Student: The target is the polymerase beta nucleotidyltransferase domain-containing protein from Candidatus Wolfebacteria, and the binder is an antibody Fv.
Target sequence: MDEALIILFGSRAKGTARESSDFDVAVLKDHPIDYFGSEFGDMLRFMSEKFHMPYDRIDLVDLFDASPLLWHEAATHGKLLQGIEGQFVGFKIRAWKRFMGAQKLYRMRFTHLAEKMKTFT
Starting heavy (H:) and light (L:) variable domains, each numbered sequentially: VH: EVQLVESGGGLVQPGGSLRLSCAASGFTVSSYSMHWVRQAPGKGLEWVASINLRIGKTSYADSVKGRFTISADTSKNTAYLQMNSLRAEDTAVYYCARLYDPTDYSDPYAIYLDYWGQGTLVTVSS VL: DIQMTQSPSSLSASVGDRVTITCRASQSIAKLLAWYQQKPGKAPKLLIYSASNLQSGVPSRFSGSRSGTDFTLTISSLQPEDFATYYCQQEFSYSTFGQGTKVEIK

Predicted structure:
Amino acid sequence: MDEALIILFGSRAKGTARESSDFDVAVLKDHPIDYFGSEFGDMLRFMSEKFHMPYDRIDLVDLFDASPLLWHEAATHGKLLQGIEGQFVGFKIRAWKRFMGAQKLYRMRFTHLAEKMKTFT
Amino acid sequence: EVQLVESGGGLVQPGGSLRLSCAASGFTVSSYSMHWVRQAPGKGLEWVASINLRIGKTSYADSVKGRFTISADTSKNTAYLQMNSLRAEDTAVYYCARLYDPTDYSDPYAIYLDYWGQGTLVTVSS
Amino acid sequence: DIQMTQSPSSLSASVGDRVTITCRASQSIAKLLAWYQQKPGKAPKLLIYSASNLQSGVPSRFSGSRSGTDFTLTISSLQPEDFATYYCQQEFSYSTFGQGTKVEIK
């Protein structure tokens, strides 16, 4: 856990959560989470014990291979629960760059498809 | 359509070896965790081994550790279970199964064996 | 190691009966529990995941619930095709199955 970024995001980070709302927790490590072995369960236990989150209300999200949109959600209103602040700033910068790159690609694809639809017989 | 087909079972003497195959279609084995689960005659299910090529990890039940080796060949889309030093208690139907796990935000608790093969019988008998 | 204690080991029931099968985990496993149905000579089939979520194509008479470390599979009105063996499985850390519950025709 020492080299992980652990980020609270979603409604609880935005201040819009109700008492019944889940805890959206994003994790970024130098490897993907192993959901089958002990790593996933150990992370849930760690969150429950350290941050007093009920086990069944933690939505744990692995950022390692996550989409630019998910990185953006975690970065925009996310609050660092654990990790080095400088690494969190670096994460936010990378998330913004990935998001802007993805928007450019989607706009290029939409424009291309729209032009093909105009020439479609 | 997802399909898993096991093969390679048979009768073997104690101390012998067998290699089981699990041919997959409808998905790539490199994108999922692949599992072997066995069932002794008239008994329950026992997880045996797993391989996840996406994260580079293999795992084994204590009962088979050091004797069984799980592997996969991505060019043939096939998982394998090499079984060495076989014992009578290894007699079982061996199932290959695919683990569904979360790869996005949709449901972090969706972890289960969603597709299973038909099974292959391994009998270890003198 | 996480132990899954499933009960009963077997039961006899009639078509139309309400059937309840219980699994208890030896420690907290959150809601990381699945239920499987197995008919003789066939591979197991997933019924319920995440303790209470019904898998696509599974009849609505099947339901799952959780109270702490106690998990319950319920069949609200038993049908002839439901006579089978049922297994729970935890996925919190590796995989452990309950010993199974055989549901037999009375």

Tutor: Every structure and binding outcome here is a computed estimate from predicted interfaces; none has been measured.

Student: The first variant pairs L:Gln27 to Asp in CDR-L1 with L:Tyr94 to Phe in CDR-L3. Gln27 only grazes target Arg45, while Tyr94 lies against target Phe36 and Gly37 and pairs backbone to backbone with Phe36. Is it correct to say that this variant is predicted to outperform the running best, which for now is the start?

Tutor: Incorrect; it is predicted to underperform. Asp27 gains a salt bridge with target Arg45, and Phe94 keeps the contacts Tyr94 had. H:Asp101 loses its contact with target Tyr35, but that doesn't clearly explain the result. The start stays.

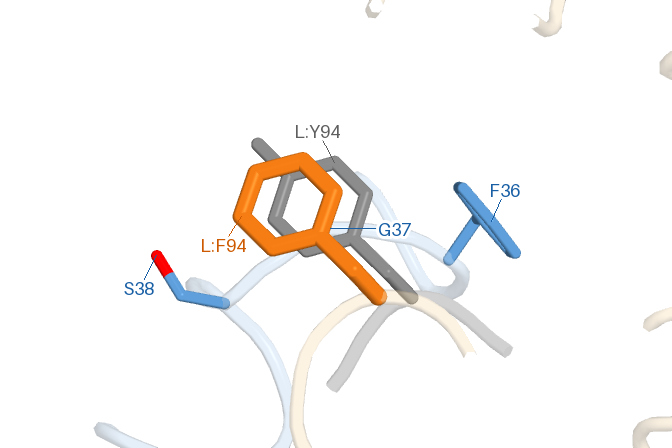
L:Tyr94 to Phe beside target Phe36, Gly37 and Ser38, with the old side chain gray, the new one orange and the target blue. Here and below, any dashes link polar atoms that lie close in one sampled model; the text follows the consensus of the predictions, so the two can differ.

Student: Next, from the start again: H:Ser50 to Tyr and H:Ile55 to Val in CDR-H2, plus L:Phe92 to Tyr in CDR-L3. Ser50 touches target Phe36, Ile55 covers Pro32 and Asp34, and Phe92 sits among Gly41, Leu44, Arg45 and Tyr55. Does the binder bind better with these substitutions?

Tutor: No, much worse, according to the prediction. The model can't place this variant reliably, so there are no new contacts to read. One possible reason is bulk, since Tyr50 is far larger than Ser, but the three changes can't be separated. None is kept.

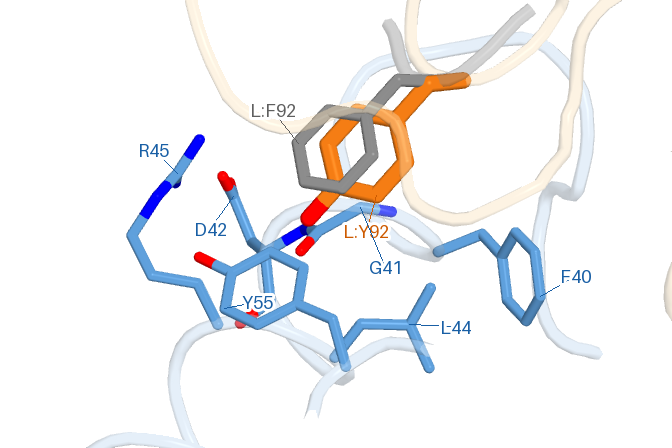
L:Phe92 to Tyr, laid onto the earlier design's pose, near target Gly41, Leu44, Arg45 and Tyr55.

Student: Now H:Tyr109 to Leu in CDR-H3 with L:Phe92 to Ile. Tyr109 packs against target Leu44 and Ile58, and its side chain hydrogen-bonds to the backbone of Tyr55 and Ile58. Phe92 has the same neighbours as before. Is this pair expected to increase affinity?

Tutor: No; a large decrease is expected. Again no trustworthy pose emerges. Both substitutions remove an aromatic ring, and Leu109 can't make the side-chain hydrogen bonds of Tyr, which may be why. The start remains the running best.

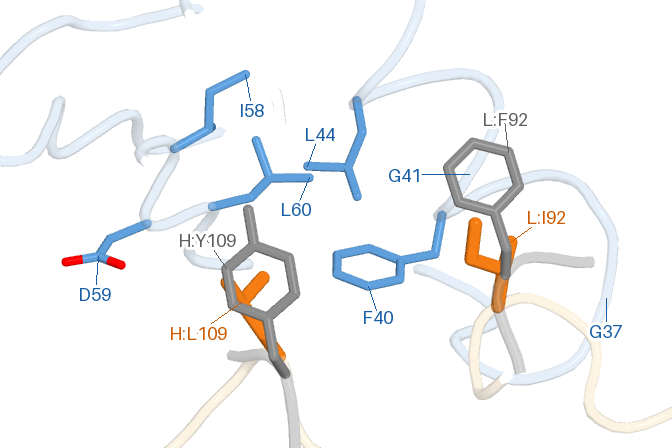
H:Tyr109 to Leu and L:Phe92 to Ile, laid onto the earlier design's pose, near target Leu44 and Ile58.

Student: A single substitution follows: H:Asp101 to Thr in CDR-H3, where Asp101 rests on target Tyr35. Is it correct to say that this variant is predicted to outperform the running best?

Tutor: Correct; it is predicted to outperform it, and Thr101 is carried forward. Thr still touches target Tyr35. Nearby, H:Arg54 now reaches Pro32, and H:Asp104 meets Ala66 and hydrogen-bonds to the backbone of Ser67. Perhaps an uncharged side chain suits the Tyr35 ring better than Asp does.

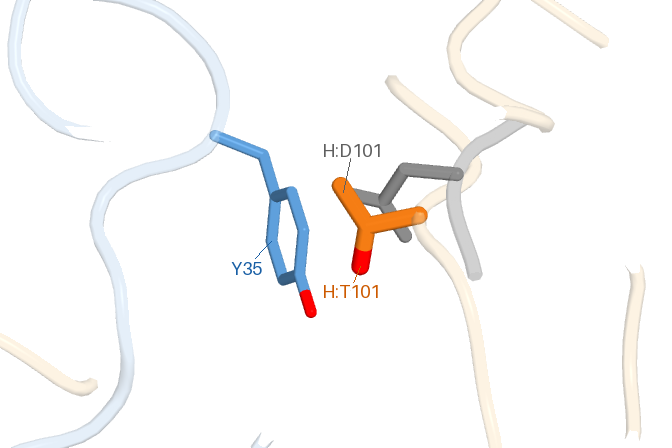
H:Asp101 to Thr against target Tyr35.

Student: On that background, take H:Arg54 to Leu in CDR-H2 and H:Leu99 to Ile in CDR-H3. Arg54 packs on target Pro32 and forms a salt bridge with Asp65; Leu99 packs on Phe36. Does the binder bind better with both?

Tutor: No, the prediction is much worse. The modelled complex is too uncertain to show what replaces those contacts. Leu54 has no charge to offer target Asp65, a likely cost, though the Ile99 change may contribute. Arg54 and Leu99 stay.

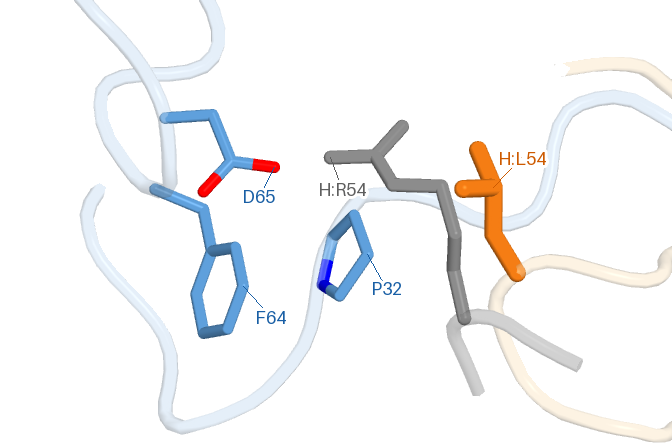
H:Arg54 to Leu near target Pro32, Phe64 and Asp65.

Student: What about H:Arg54 to Tyr and H:Lys57 to Gly in CDR-H2, with H:Ile111 to Val in CDR-H3? Lys57 makes a salt bridge with target Asp34, and Ile111 packs on Tyr35 and Phe40. Is the trio expected to increase affinity?

Tutor: No; a large decrease is expected. Tyr54 touches target Pro32 and Phe64 and hydrogen-bonds to Asp65, and Val111 keeps both of its neighbours. Gly57, however, has no lasting contact. The loss of two positive charges facing acidic residues probably hurts, but the shares can't be divided. All three are dropped.

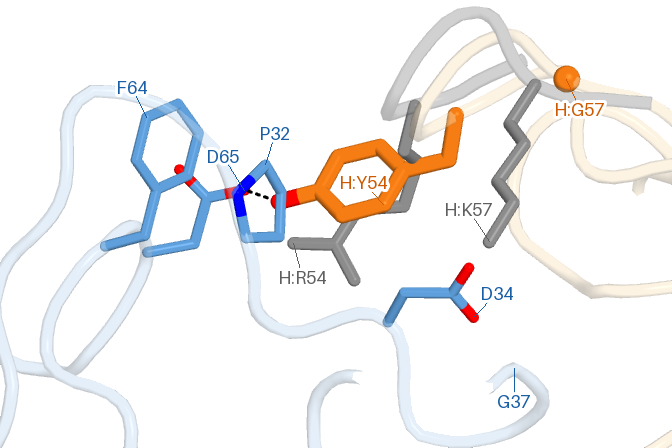
H:Arg54 to Tyr and H:Lys57 to Gly near target Pro32, Asp34, Phe64 and Asp65.

Student: Then H:Tyr109 to Lys, alone. In the running best, Tyr109 hydrogen-bonds to the backbone of target Ile58. Is it correct to say that the Lys variant is predicted to outperform the running best?

Tutor: Incorrect; it is predicted to fall far short. Lys109 does form a salt bridge with target Asp59, but the Tyr hydrogen bond is gone, and so are H:Asp104's contacts with Ala66 and Ser67. The new charge pair apparently doesn't repay those losses. Tyr109 stays.

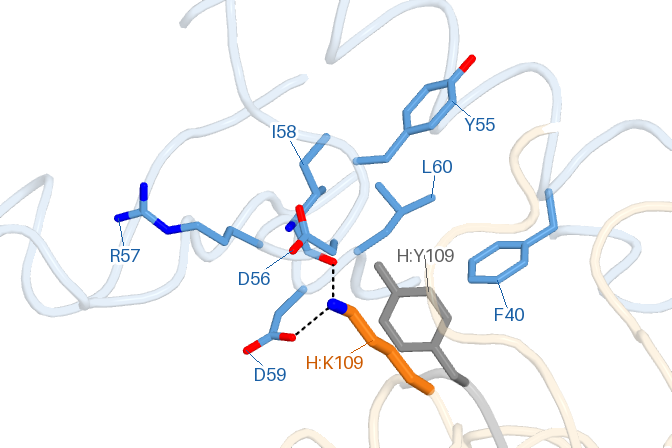
H:Tyr109 to Lys near target Ile58 and Asp59.

Student: Three light-chain changes come next: L:Gln55 to Ala in CDR-L2, and L:Tyr94 to Asn with L:Ser95 to Leu in CDR-L3. Gln55 has no steady target contact, Tyr94 holds Phe36 and Gly37, and Ser95 touches Phe36. Does the binder bind better with them?

Tutor: No, much worse by prediction. Asn94 hardly meets target Phe36 and Gly37 and loses the backbone pairing, while Leu95 still packs on Phe36. H:Asp104 also lets go of Ala66 and Ser67. Small, polar Asn is probably a poor stand-in for an aromatic ring here, though it isn't tested alone. The running best is unchanged.

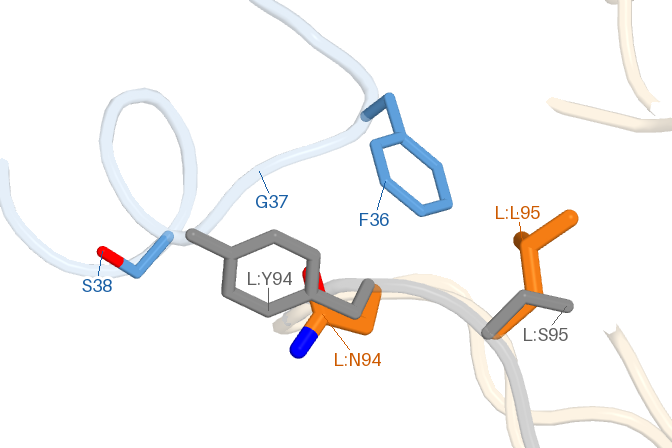
L:Tyr94 to Asn and L:Ser95 to Leu near target Phe36, Gly37 and Ser38.

Student: Consider H:Arg54 to Tyr again, now with H:Tyr105 to Phe and H:Ile111 to Thr in CDR-H3. Tyr105 packs on target Leu70 and Glu73 and hydrogen-bonds to Glu73 and to the backbone of Leu70. Is this combination expected to increase affinity?

Tutor: No; a decrease is expected. Tyr54 hydrogen-bonds to target Asp65 in place of the salt bridge, Phe105 keeps only Leu70, and Thr111 just brushes Tyr35. Phe lacks the hydroxyl of Tyr, and Thr is less greasy than Ile, so both may cost something. Nothing carries forward.

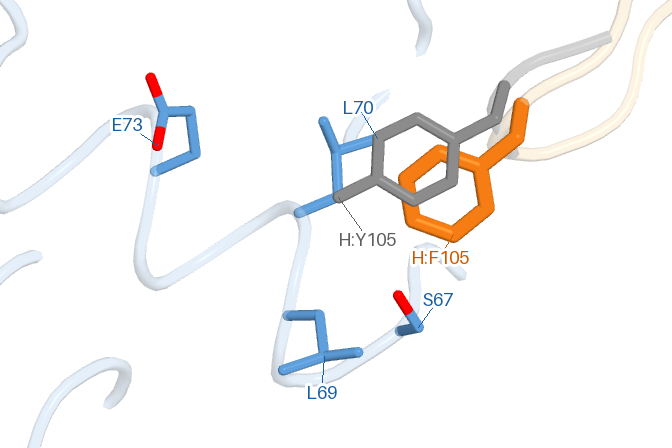
H:Tyr105 to Phe near target Leu70 and Glu73.

Student: Next is H:Ile55 to Leu with L:Tyr94 to Leu. Ile55 packs on target Pro32 and Asp34, and Tyr94 has its usual place at Phe36 and Gly37. Is it correct to say that this variant is predicted to outperform the running best?

Tutor: Incorrect; it is predicted to underperform. Leu55 keeps both neighbours. Leu94 keeps Phe36 and the backbone pairing but loses Gly37, and L:Phe92 loses Arg45. Trading an aromatic side chain for an aliphatic one at L:94 may matter, but the pair isn't separated. Both originals stay.

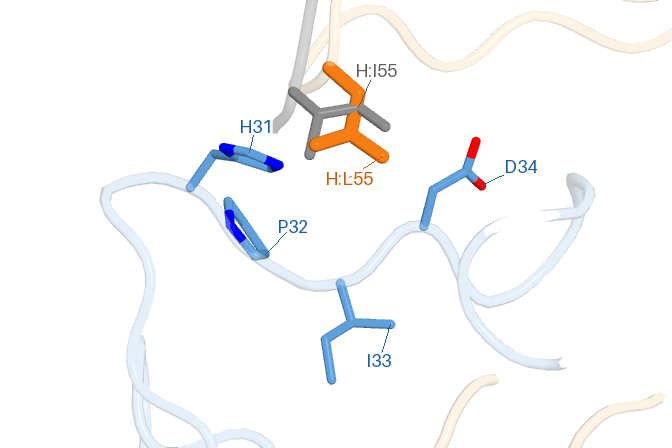
H:Ile55 to Leu near target Pro32 and Asp34.

Student: H:Tyr109 to Arg, by itself? Tyr109 still hydrogen-bonds to the backbone of target Ile58. Does the binder bind better with Arg?

Tutor: No, much worse, the model predicts. Arg109 makes salt bridges with target Asp22 and Asp59, yet the bond to Ile58 disappears, as does H:Tyr105's bond to Glu73. As with Lys, added charge seems not to replace what Tyr provides. Tyr109 is retained.

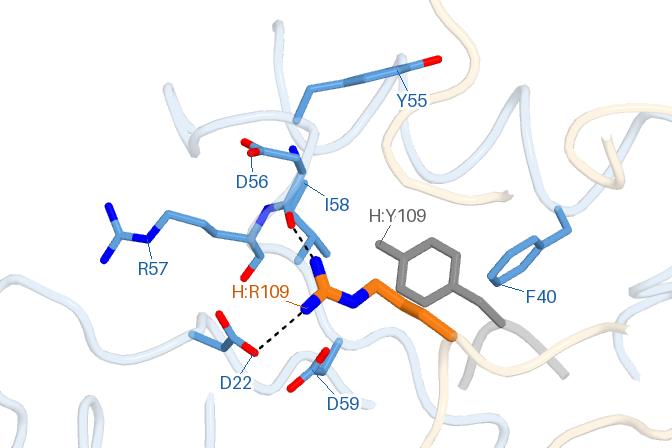
H:Tyr109 to Arg near target Asp22, Ile58 and Asp59.

Student: Now L:Leu32 to Ala in CDR-L1 and L:Glu91 to Thr in CDR-L3. Leu32 packs on target Phe40; Glu91 lightly touches Tyr35 and Phe36. Is the pair expected to increase affinity?

Tutor: Yes, an increase is expected, and both substitutions join Thr101 in the running best. Ala32 and Thr91 make only faint contacts themselves, but H:Tyr109 now packs on target Phe40 and Leu44. Smaller side chains may make room for that, though which substitution helps is unknown.

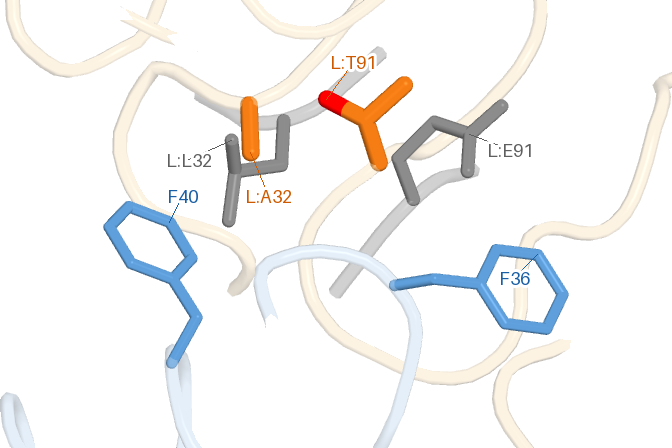
L:Leu32 to Ala and L:Glu91 to Thr near target Phe36 and Phe40.

Student: On the updated background, try H:Leu99 to Phe, H:Tyr105 to Asp and L:Lys31 to Arg, the last in CDR-L1. Leu99 packs on target Phe36, Tyr105 on Leu69 and Leu70, and Lys31 skims Asp56 and Asp59. Is it correct to say that this variant is predicted to outperform the running best?

Tutor: Incorrect; performance is predicted to be on par. Phe99 adds target Tyr35 to its contacts and Arg31 gains a salt bridge with Asp59, while Asp105 has no steady contact. Gains and losses may cancel out. The running best keeps Leu99, Tyr105 and Lys31.

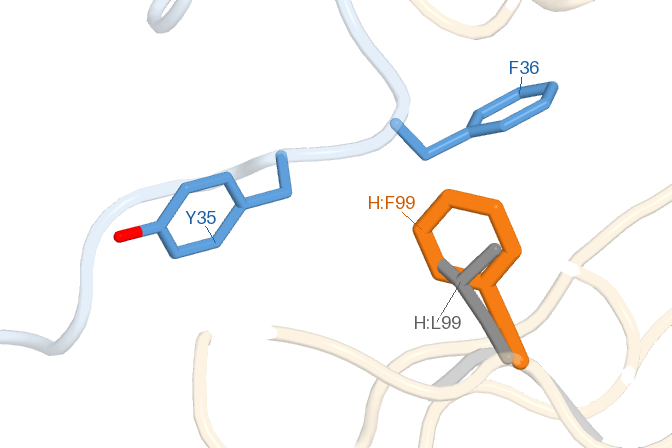
H:Leu99 to Phe near target Tyr35 and Phe36.

Student: And H:Gly56 to Asp in CDR-H2, L:Ser28 to Ala in CDR-L1 and L:Asn53 to Arg in CDR-L2? Ser28 packs on target Tyr55; the other two have no steady target contact. Does the binder bind better with them?

Tutor: Yes, better, by prediction, and all three are adopted. Ala28 still packs on target Tyr55 and its backbone now hydrogen-bonds there. Asp56 and Arg53 remain without steady contacts, so the source of the gain can't be pinned down.

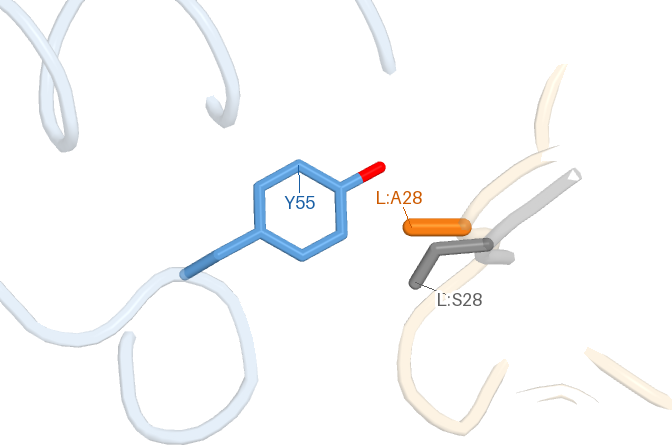
L:Ser28 to Ala against target Tyr55.

Student: So which design is the overall best?

Tutor: This last one, predicted to be far better than the start. It carries H:Asp101 to Thr, L:Leu32 to Ala, L:Glu91 to Thr, H:Gly56 to Asp, L:Ser28 to Ala and L:Asn53 to Arg.
Best design, heavy and light domains: VH: EVQLVESGGGLVQPGGSLRLSCAASGFTVSSYSMHWVRQAPGKGLEWVASINLRIDKTSYADSVKGRFTISADTSKNTAYLQMNSLRAEDTAVYYCARLYTPTDYSDPYAIYLDYWGQGTLVTVSS VL: DIQMTQSPSSLSASVGDRVTITCRASQAIAKALAWYQQKPGKAPKLLIYSASRLQSGVPSRFSGSRSGTDFTLTISSLQPEDFATYYCQQTFSYSTFGQGTKVEIK

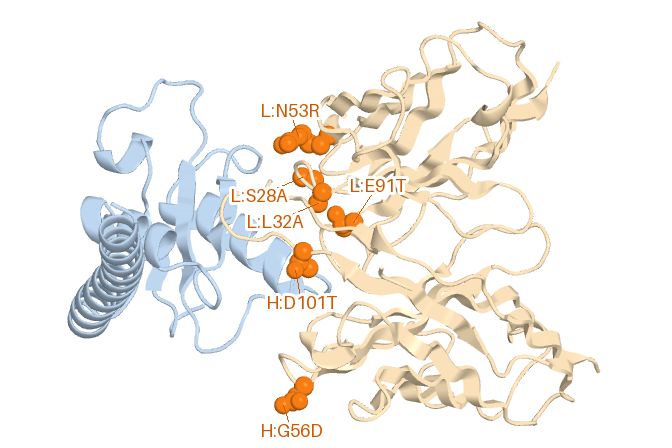
The whole final complex, with the target pale blue, the binder pale orange and the side chains that differ from the start as orange spheres.

Student: What does this target want from a binder?

Tutor: The predictions favor an aromatic and greasy core edged with positive charge. H:109 has the clearest evidence: keep Tyr, since Lys and Arg each fare much worse alone despite new salt bridges. At H:101, Thr beats Asp against target Tyr35, also as a lone change.

The rest is less certain, because those substitutions came in groups. Keep L:Phe92 among target Leu44, Arg45 and Tyr55, and L:Tyr94 against Phe36; no variant replacing either one improves. Keep Arg at H:54 for target Asp65 and Lys at H:57 for Asp34, and avoid swapping them for neutral residues. Greasy side chains suit H:55, near Pro32, and H:111, near Tyr35 and Phe40, though even close substitutes there appear only in losing groups. H:99 also faces Phe36 with a greasy side chain; Phe there belongs to a group that merely breaks even. H:105 is unclear: Tyr makes good contacts, yet a group containing Asp holds level. Small residues at L:28, L:32 and L:91 are compatible with improvement, but none is proven on its own.